# Reading the interface between a nanobody and a HicA toxin

The starting design is a nanobody that faces its target, a bacterial HicA-family addiction module toxin, with all three CDR loops.

Target sequence: MSQRLPALNAREVERALAALGFEFHHQEGSHAVYKRAMDGKRIVVAKHGARSIPRGTLRAIIRQTGAPVEEFIANAR

Starting nanobody: QVQLVESGGGLVQPGRSLRLSCAASGYGGIFSLMAWYRQAPGKQRELVASILSSGNAHYADSVKGRFTISRDNGKNTVYLQMNSLKPEDTAVYYCNVPSGSYWGQGTQVTVSS

In silico complex, binder last:
């Protein structure tokens, strides 16, 4: 059974992060840093304009949240 | 499909305690984040406490030290132990799962002499 990730842009990823308790912290050049105070986790989202985030990078971001893939995707849309 | 059912509200005197429960059904996994909100008449809904599946918790300043949030991941249930209740805690308390924006129907807590 394979998991297929949809194409998501940075805005969609940011929406999912907010629903999972992450807040924007600061910008480092083209990278936005998000933090979740409750457990100290830090996630970095590289912005590529309106383009989709590479699927390998998206998979890594989702893993860093600790949320199931389905939960993350539902919150991105 | 996902349903949240709150219980444990009531009328109590100041200084007393209540324990709220919220059972989540219709989801096969463990929710990453669960929360309690409250809304007093004429006020905006406000976050009271939230808790991750890991057990890490956050509290609004107004309830810190008096309220304790906890959860049972095996039952997809979140609890709010409310000690040293004050009249200003009077509100409808809502269980919330931020993922998917699921909300319960609320349970009334009234603190009055």
């Amino acid at each position: 059974m394979s998991q297929r990730l949809p194409a998501l842009n940075a805005r969609e990823v940011e929406r999912a992060l907010a629903a999972l308790g992450f807040e924007f912290h600061h910008q480092e050049g083209s990278h936005a840093v998000y933090k979740r105070a409750m457990d100290g986790k830090r996630i970095v989202v590289a912005k590529h304009g309106a383009r989709s985030i590479p699927r390998g990078t998206l998979r890594a971001i989702i893993r860093q949240t600790g949320a199931p893939v389905e939960e993350f995707i539902a919150n991105a849309r | 499909q996902v349903q949240l059912v709150e219980s444990g509200g009531g009328l109590v005197q100041p200084g007393r305690s209540l324990r709220l429960s919220c059972a989540a059904s219709g989801y096969g996994g463990i929710f990453s984040l669960m929360a309690w909100y409250r809304q007093a008449p004429g006020k905006q809904r406000e976050l009271v406490a939230s808790i991750l599946s890991s057990g890490n918790a956050h509290y609004a300043d107004s309830v810190k030290g008096r309220f304790t949030i906890s959860r049972d991941n095996g039952k997809n249930t979140v609890y709010l132990q409310m000690n040293s209740l004050k009249p200003e805690d009077t509100a409808v308390y809502y269980c919330n799962v931020p993922s998917g924006s699921y909300w319960g129907q609320g349970t009334q807590v009234t603190v009055s002499s």

Residues are numbered sequentially along each chain, not by an antibody scheme. Every structure and outcome here is computed rather than measured, with predicted complexes judged at their interface.

In CDR1, Ser32 hydrogen-bonds to target Glu71, while Leu33 rests on target Leu20 and Met38. In CDR2, Leu52 lies against target Arg36, Met38 and Asp39, and His58 also meets Met38. In CDR3, Pro98 covers target Ala19, Ser99 hydrogen-bonds to target Glu71 and Asn75, and the Gly100 backbone bonds to Asn75.

Each trial changes the nanobody and is compared with the parent sequence, the best design so far.

## Trial 1: Tyr27Phe/Leu52Ile

Q: Would Tyr27Phe/Leu52Ile be a gain or a loss for predicted binding?

A: A loss. Tyr27 only grazes target Glu71, whereas Leu52 lies against target Arg36, Met38 and Asp39. Isoleucine branches nearer the backbone and may fit less well, but the variant has no reliable pose to confirm this. The parent sequence stays.

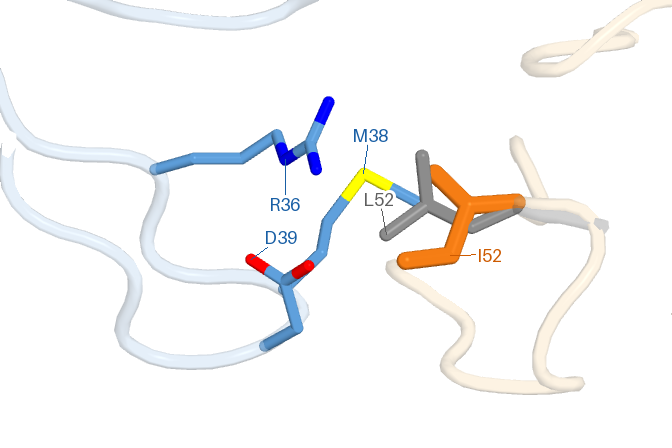
Leu52Ile overlaid on the parent pose near target Arg36, Met38 and Asp39, with the old side chain gray, the new one orange and target residues blue. Throughout, dashed lines are the polar contacts of just the one model drawn; the description keeps to bonds found in a majority of the models.

## Trial 2: Ile30Tyr/Ser32Thr

Q: How does Ile30Tyr/Ser32Thr affect predicted binding strength?

A: It increases. Thr32 keeps serine's hydrogen bond to target Glu71, adds a backbone bond to it and reaches target Leu20, plausibly through its extra methyl. Ile30 brushes Glu71, while Tyr30 finds no lasting contact. Both changes carry forward.

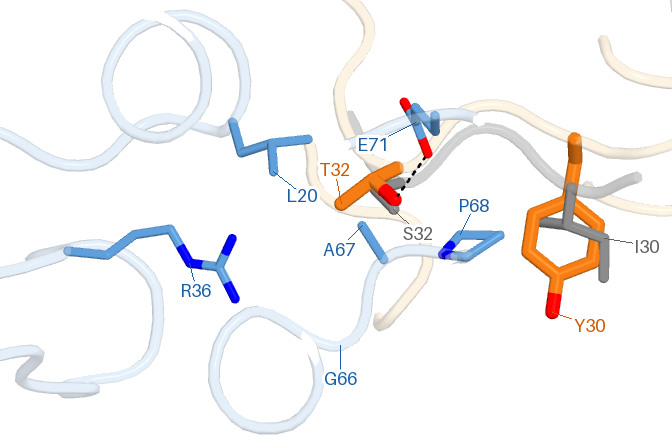
Ser32Thr and Ile30Tyr, with target residues including Leu20 and Glu71.

## Trial 3: Ile51Lys/Asn56Ser/Pro98Val/Ser99Ile

Q: Is Ile51Lys/Asn56Ser/Pro98Val/Ser99Ile expected to damage the interface?

A: Yes, binding likely suffers badly, and no dependable pose emerges. In the parent sequence, Ile51 skims target Met38, Asn56 bonds to that residue's backbone, Pro98 covers target Ala19, and Ser99 bonds to target Glu71 and Asn75. The changes add a charge and remove both proline's rigidity and Ser99's hydroxyl, so blame cannot be assigned. None is kept.

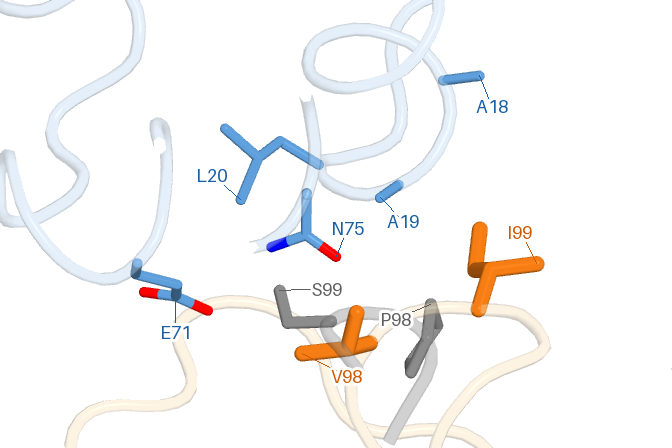
Ser99Ile and Pro98Val overlaid on the parent pose near target Ala19, Glu71 and Asn75.

## Trial 4: Tyr30Ile/His58Gly

Q: In the model, is Tyr30Ile/His58Gly a gain or a loss?

A: A gain. The restored Ile30 again brushes target Glu71, while Gly58 gives up most of histidine's contact with target Met38. The contacts do not explain the improvement, though less bulk may ease the approach. Both changes are kept.

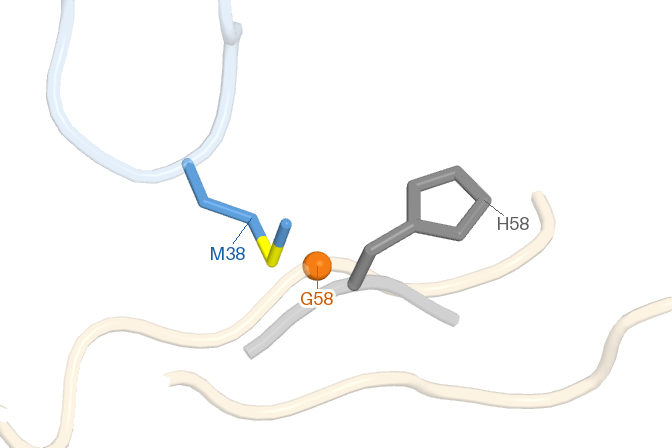
His58Gly beside target Met38.

## Trial 5: Thr32Ser/Leu33Ala

Q: What does Thr32Ser/Leu33Ala do to computed binding strength?

A: It decreases. Ser32 bonds to target Glu71 and Asn75 but lacks threonine's packing on target Leu20 and Ala67. Ala33 still touches Leu20 but, unlike leucine, misses target Met38, which may leave a hydrophobic gap. The pose shifts, drawing binder Leu52 off target Arg36 and Asp39. The parent sequence stands.

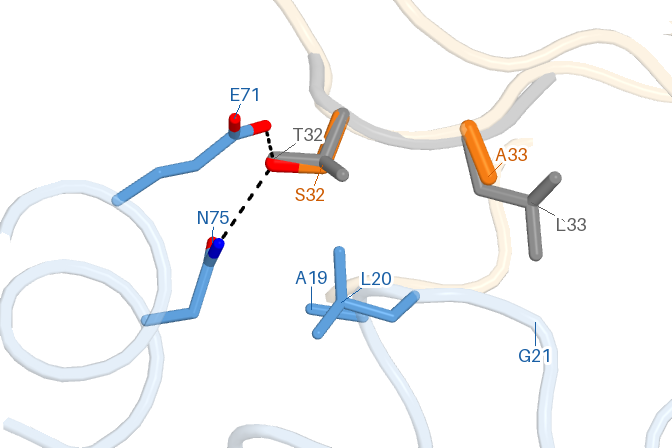
Thr32Ser and Leu33Ala near target Leu20, Glu71 and Asn75, with the old binder overlaid on the new pose.

## Trial 6: Leu33Met/Ser54Val/Asn56Thr/Ser99Ala

Q: Is Leu33Met/Ser54Val/Asn56Thr/Ser99Ala expected to damage the interface?

A: No, it likely benefits binding. Met33 keeps leucine's hold on target Leu20 and Met38, and Val54 meets target Pro68 where serine had no stable partner. Thr56 drops asparagine's contacts with target Met38 and Asp39. Ala99 trades hydrogen bonds to target Glu71 and Asn75 for packing on target Ala19.

The pose shifts, and binder Thr32 picks up the bond to Asn75. Better matching of nonpolar surfaces may explain the gain, though no change is isolated. All four carry forward.

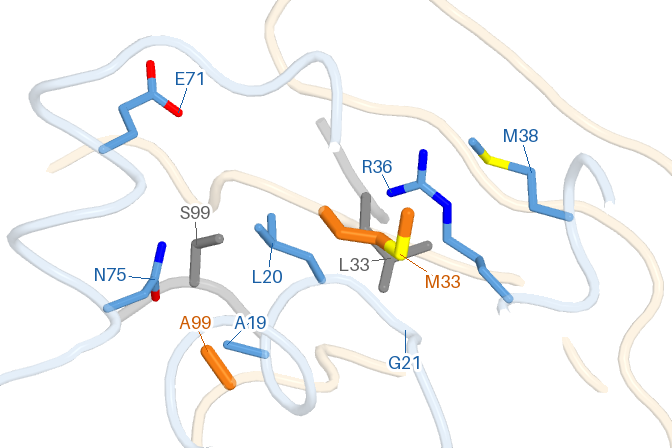
Leu33Met and Ser99Ala, with target residues including Ala19, Leu20, Met38 and Asn75.

## Trial 7: Ser53Arg/Pro98Arg

Q: Would Ser53Arg/Pro98Arg be a predicted gain or loss?

A: A large loss, with no trustworthy pose. Ser53 hydrogen-bonds to target Glu71, and Pro98 sits on target Ala19. Arginine could pair with glutamate in principle, but it may be too long for either close contact, and Ala19 offers its charge nothing. Neither change is kept.

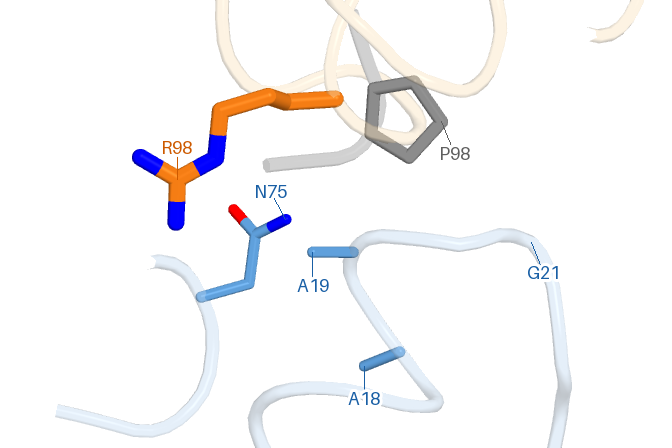
Pro98Arg near target Ala18, Ala19, Gly21 and Asn75.

## Trial 8: Ser50Trp/Tyr59Ile

Q: How does Ser50Trp/Tyr59Ile affect predicted binding strength?

A: It is essentially unaffected. Ser50 touches target Met38, whereas Trp50 lies against target Arg36 and Asp39 and bonds to the target's Ala37 backbone. Position 59 skims Met38 either way. Binder Met33 exchanges Met38 for target Gly21, so gains and losses may cancel. The parent sequence stays.

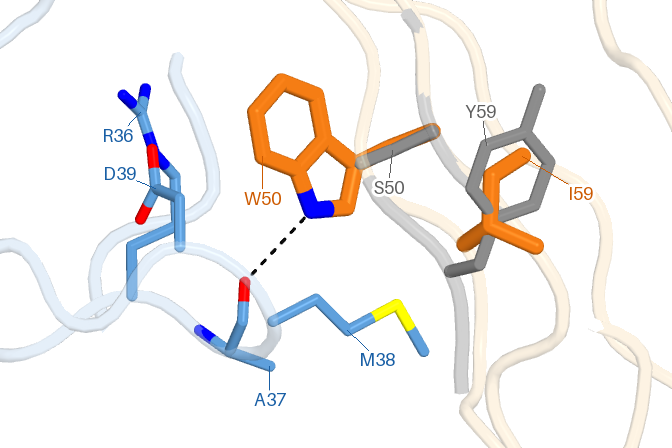
Ser50Trp and Tyr59Ile beside target Arg36, Ala37, Met38 and Asp39.

## Trial 9: Ser53His/Val54Gln

Q: Is Ser53His/Val54Gln expected to damage the interface?

A: Yes, binding likely suffers greatly, and the model cannot place the variant with confidence. Ser53's bond to target Glu71 and Val54's contact with target Pro68 both rely on compact side chains. A ring may crowd the first, and a polar amide may suit the second poorly. Both are dropped.

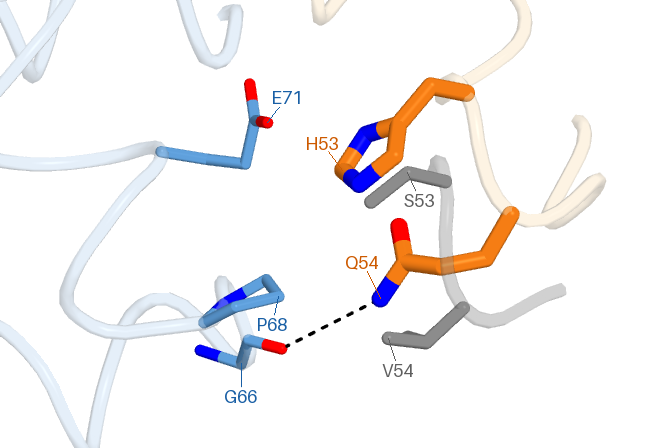
Ser53His and Val54Gln near target Gly66, Pro68 and Glu71.

## Trial 10: Thr32Ser/Leu52Tyr

Q: In the model, is Thr32Ser/Leu52Tyr a gain or a loss?

A: A loss. Ser32 keeps threonine's bonds to target Glu71 and Asn75, without its packing. Leu52 touches target Gly66, while Tyr52 also spreads over target Leu20, Ala67, Pro68 and Glu71 and bonds to the target backbone at Thr65 and Ala67.

However, the pose shifts, pulling binder Ser50 off target Met38 and binder Pro98 off target Ala19. The ring may gain its contacts at the expense of the wider fit. The parent sequence stands.

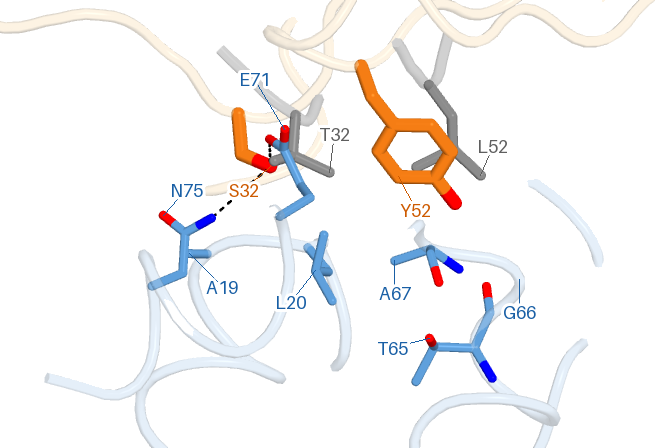
Leu52Tyr and Thr32Ser, with target residues including Leu20, Thr65, Ala67 and Glu71.

## Trial 11: Thr32Val/Leu52Glu/Thr56Val/Gly58Lys

Q: What does Thr32Val/Leu52Glu/Thr56Val/Gly58Lys do to computed binding strength?

A: It falls sharply, and the pose is uncertain. Valine lacks the hydroxyl that Thr32 offers target Glu71 and Asn75. Charges replace Leu52, by target Gly66, and Gly58, by target Met38, while Thr56 has no steady contact to lose. Several of these could contribute, and none is kept.

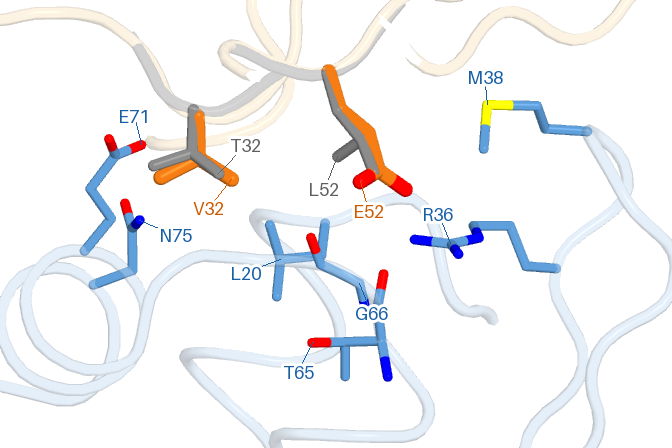
Thr32Val and Leu52Glu overlaid on the parent pose near target Gly66, Glu71 and Asn75.

## Trial 12: Thr32Arg/Met33Lys/Leu52Thr/Pro98Leu

Q: Is Thr32Arg/Met33Lys/Leu52Thr/Pro98Leu expected to damage the interface?

A: Yes, binding likely suffers severely, leaving no reliable pose. Arginine is far larger than Thr32, which fits against target Glu71. Lysine brings a charge where Met33 meets target Leu20 and Met38, probably at a cost. Binder contacts with target Gly66 and Ala19, from Leu52 and Pro98, are at stake too. The parent sequence stays.

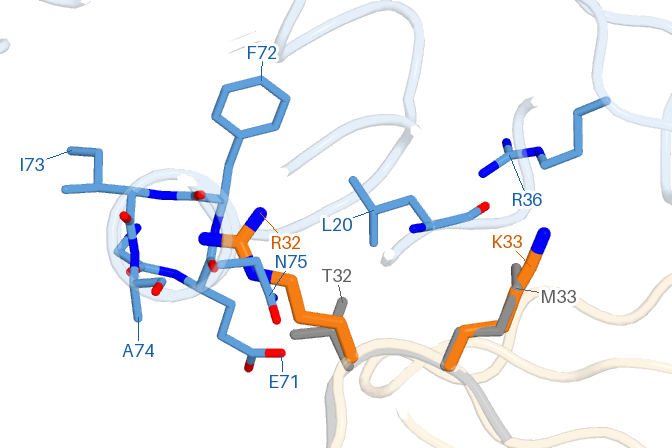
Thr32Arg and Met33Lys overlaid on the parent pose near target Leu20, Glu71 and Asn75.

## Trial 13: Ser50Asp/Ser53Thr

Q: Would Ser50Asp/Ser53Thr be a predicted gain or loss?

A: A large loss, without a convincing pose. Ser50 touches target Met38, where aspartate would bring a negative charge near target Asp39. Threonine retains the hydroxyl that Ser53 offers target Glu71, although its methyl might interfere. Neither carries forward.

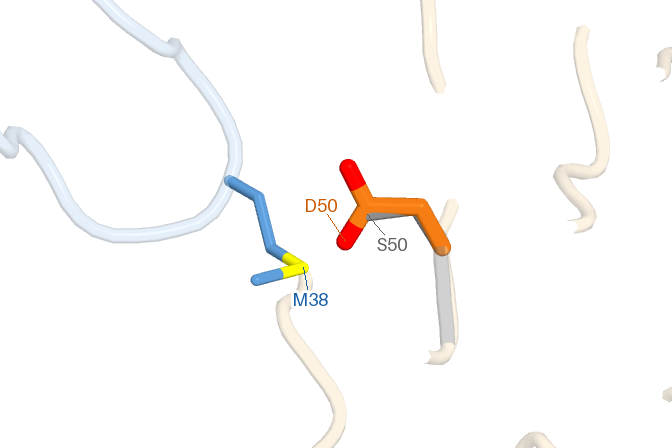
Ser50Asp overlaid on the parent pose beside target Met38.

## Trial 14: Ser50Asp/Ile51Arg

Q: How does Ser50Asp/Ile51Arg affect predicted binding strength?

A: It drops steeply, again with no dependable pose. Ile51 has no steady target contact, but this position usually faces a nanobody's core, where arginine fits poorly. Aspartate in place of Ser50, beside target Met38, recurs from the previous trial, making it a suspect without proving the case. Both are dropped.

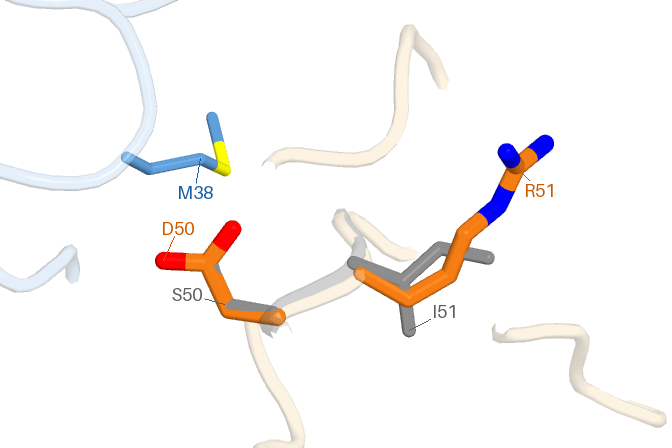
Ser50Asp and Ile51Arg overlaid on the parent pose beside target Met38.

## Trial 15: Phe31Ile/Thr32Ser

Q: Is Phe31Ile/Thr32Ser expected to damage the interface?

A: No, it likely benefits binding. Neither side chain at position 31 holds the target. Ser32 loses threonine's packing but keeps the bonds to target Glu71 and Asn75, and binder Ile30 now settles against Glu71. CDR1 may be sitting more comfortably, though the contacts explain little. This also suggests that Thr32Ser's partners mattered in trials 5 and 10. Both changes are kept.

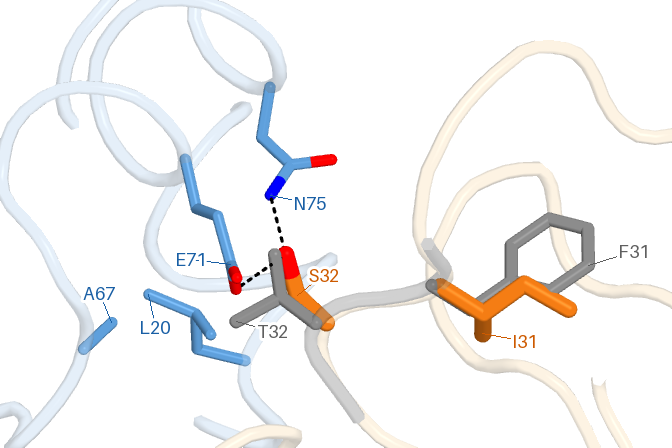
Thr32Ser and Phe31Ile near target Leu20, Ala67, Glu71 and Asn75.

## Trial 16: Gly58His/Tyr59Leu

Q: In the model, is Gly58His/Tyr59Leu a gain or a loss?

A: A large loss. Gly58 and Tyr59 only skim target Met38. His58 presses on it and bonds to its backbone, while Leu59 makes no lasting contact. Meanwhile, binder Met33 and Ser50 lose Met38, and framework Leu47 loses target Ala37. Histidine may displace more useful contacts, consistent with trial 4, though neither trial isolates it. The parent sequence stands.

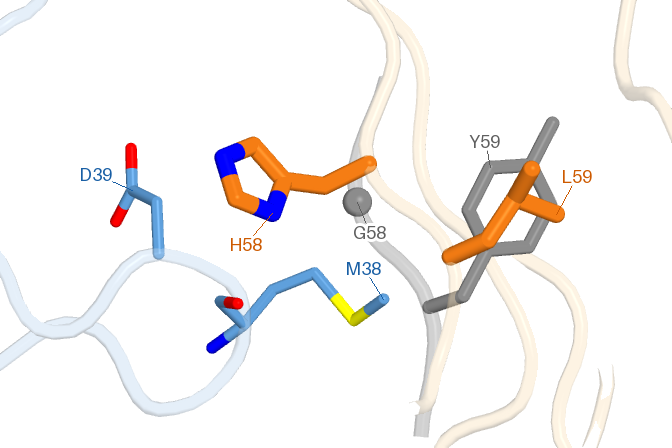
Gly58His and Tyr59Leu beside target Met38 and Asp39.

## Trial 17: Ser32His/Leu52Gly

Q: What does Ser32His/Leu52Gly do to computed binding strength?

A: It decreases greatly, and the pose is unresolved. Histidine may be too bulky to reproduce Ser32's bonds to target Glu71 and Asn75. Glycine removes the side chain with which Leu52 spans target Met38 and Gly66. Neither is kept.

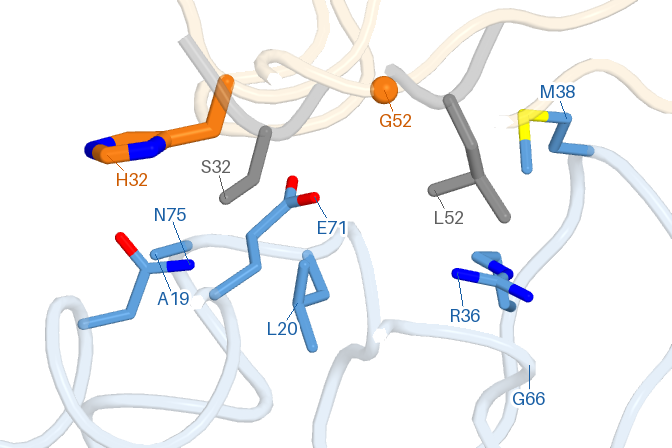
Ser32His and Leu52Gly, with target residues including Met38, Gly66, Glu71 and Asn75.

## Trial 18: Leu52Tyr/Ala99Ser

Q: Is Leu52Tyr/Ala99Ser expected to damage the interface?

A: Yes, binding likely suffers heavily. Tyr52 exchanges leucine's contacts with target Met38 and Gly66 for target Leu20, Ala67, Pro68 and Glu71. Ser99 stays on target Ala19 and adds a bond to the target's Ala18 backbone. The pose shifts, and binder Ile30, Leu47 and Ser50 lose their contacts. As in trial 10, the ring may be pushing the nanobody out of place. Both are dropped.

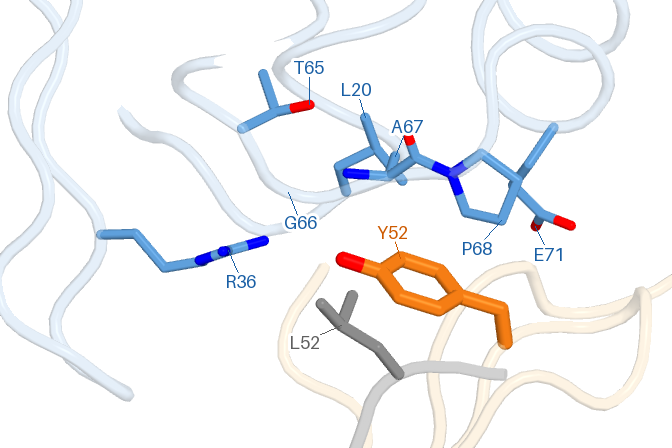
Leu52Tyr, with target residues including Leu20, Ala67, Pro68 and Glu71.

## The final design and what the target wants

The best design comes from trial 15, with a confident modelled interface and far better predicted binding than the start. Its net changes are Phe31Ile/Leu33Met/Ser54Val/Asn56Thr/His58Gly/Ser99Ala.

Final nanobody: QVQLVESGGGLVQPGRSLRLSCAASGYGGIISMMAWYRQAPGKQRELVASILSVGTAGYADSVKGRFTISRDNGKNTVYLQMNSLKPEDTAVYYCNVPAGSYWGQGTQVTVSS

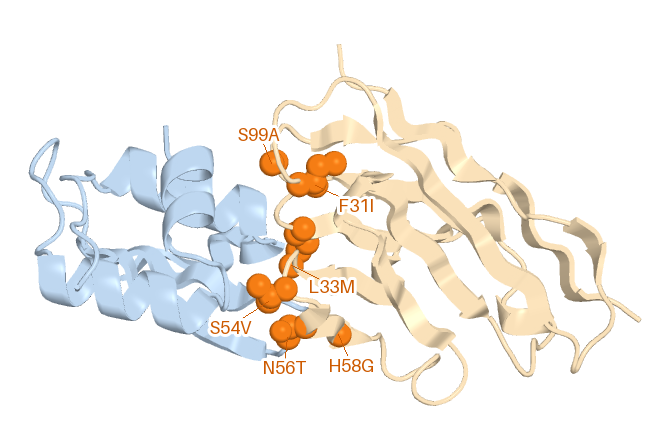
The whole final complex, with the target pale blue, the binder pale orange and side chains that differ from the start as orange spheres.

The predictions favor small hydroxyl side chains facing the target's polar helical residues: serine or threonine at binder position 32 for Glu71 and Asn75, and Ser53 for Glu71, with Ile30 packed alongside.

Elsewhere they favor nonpolar side chains of moderate or small size. Binder Met33 covers target Leu20, Gly21 and Met38, and binder Leu52 spans Met38 and Gly66. Binder Val54 meets target Pro68, binder Pro98 and Ala99 cover target Ala19, and framework Leu47 rests on target Ala37. Beside target Met38, Ser50 and Gly58 serve well, with tryptophan apparently tolerated at binder position 50.

Although every trial combines changes, the predictions argue against new charges at these binder positions, bulk at 32, 53 or 58, and replacing Leu52 or Pro98. Above all, they disfavor large side chains that gain contacts of their own while their neighbors lose hold of the target.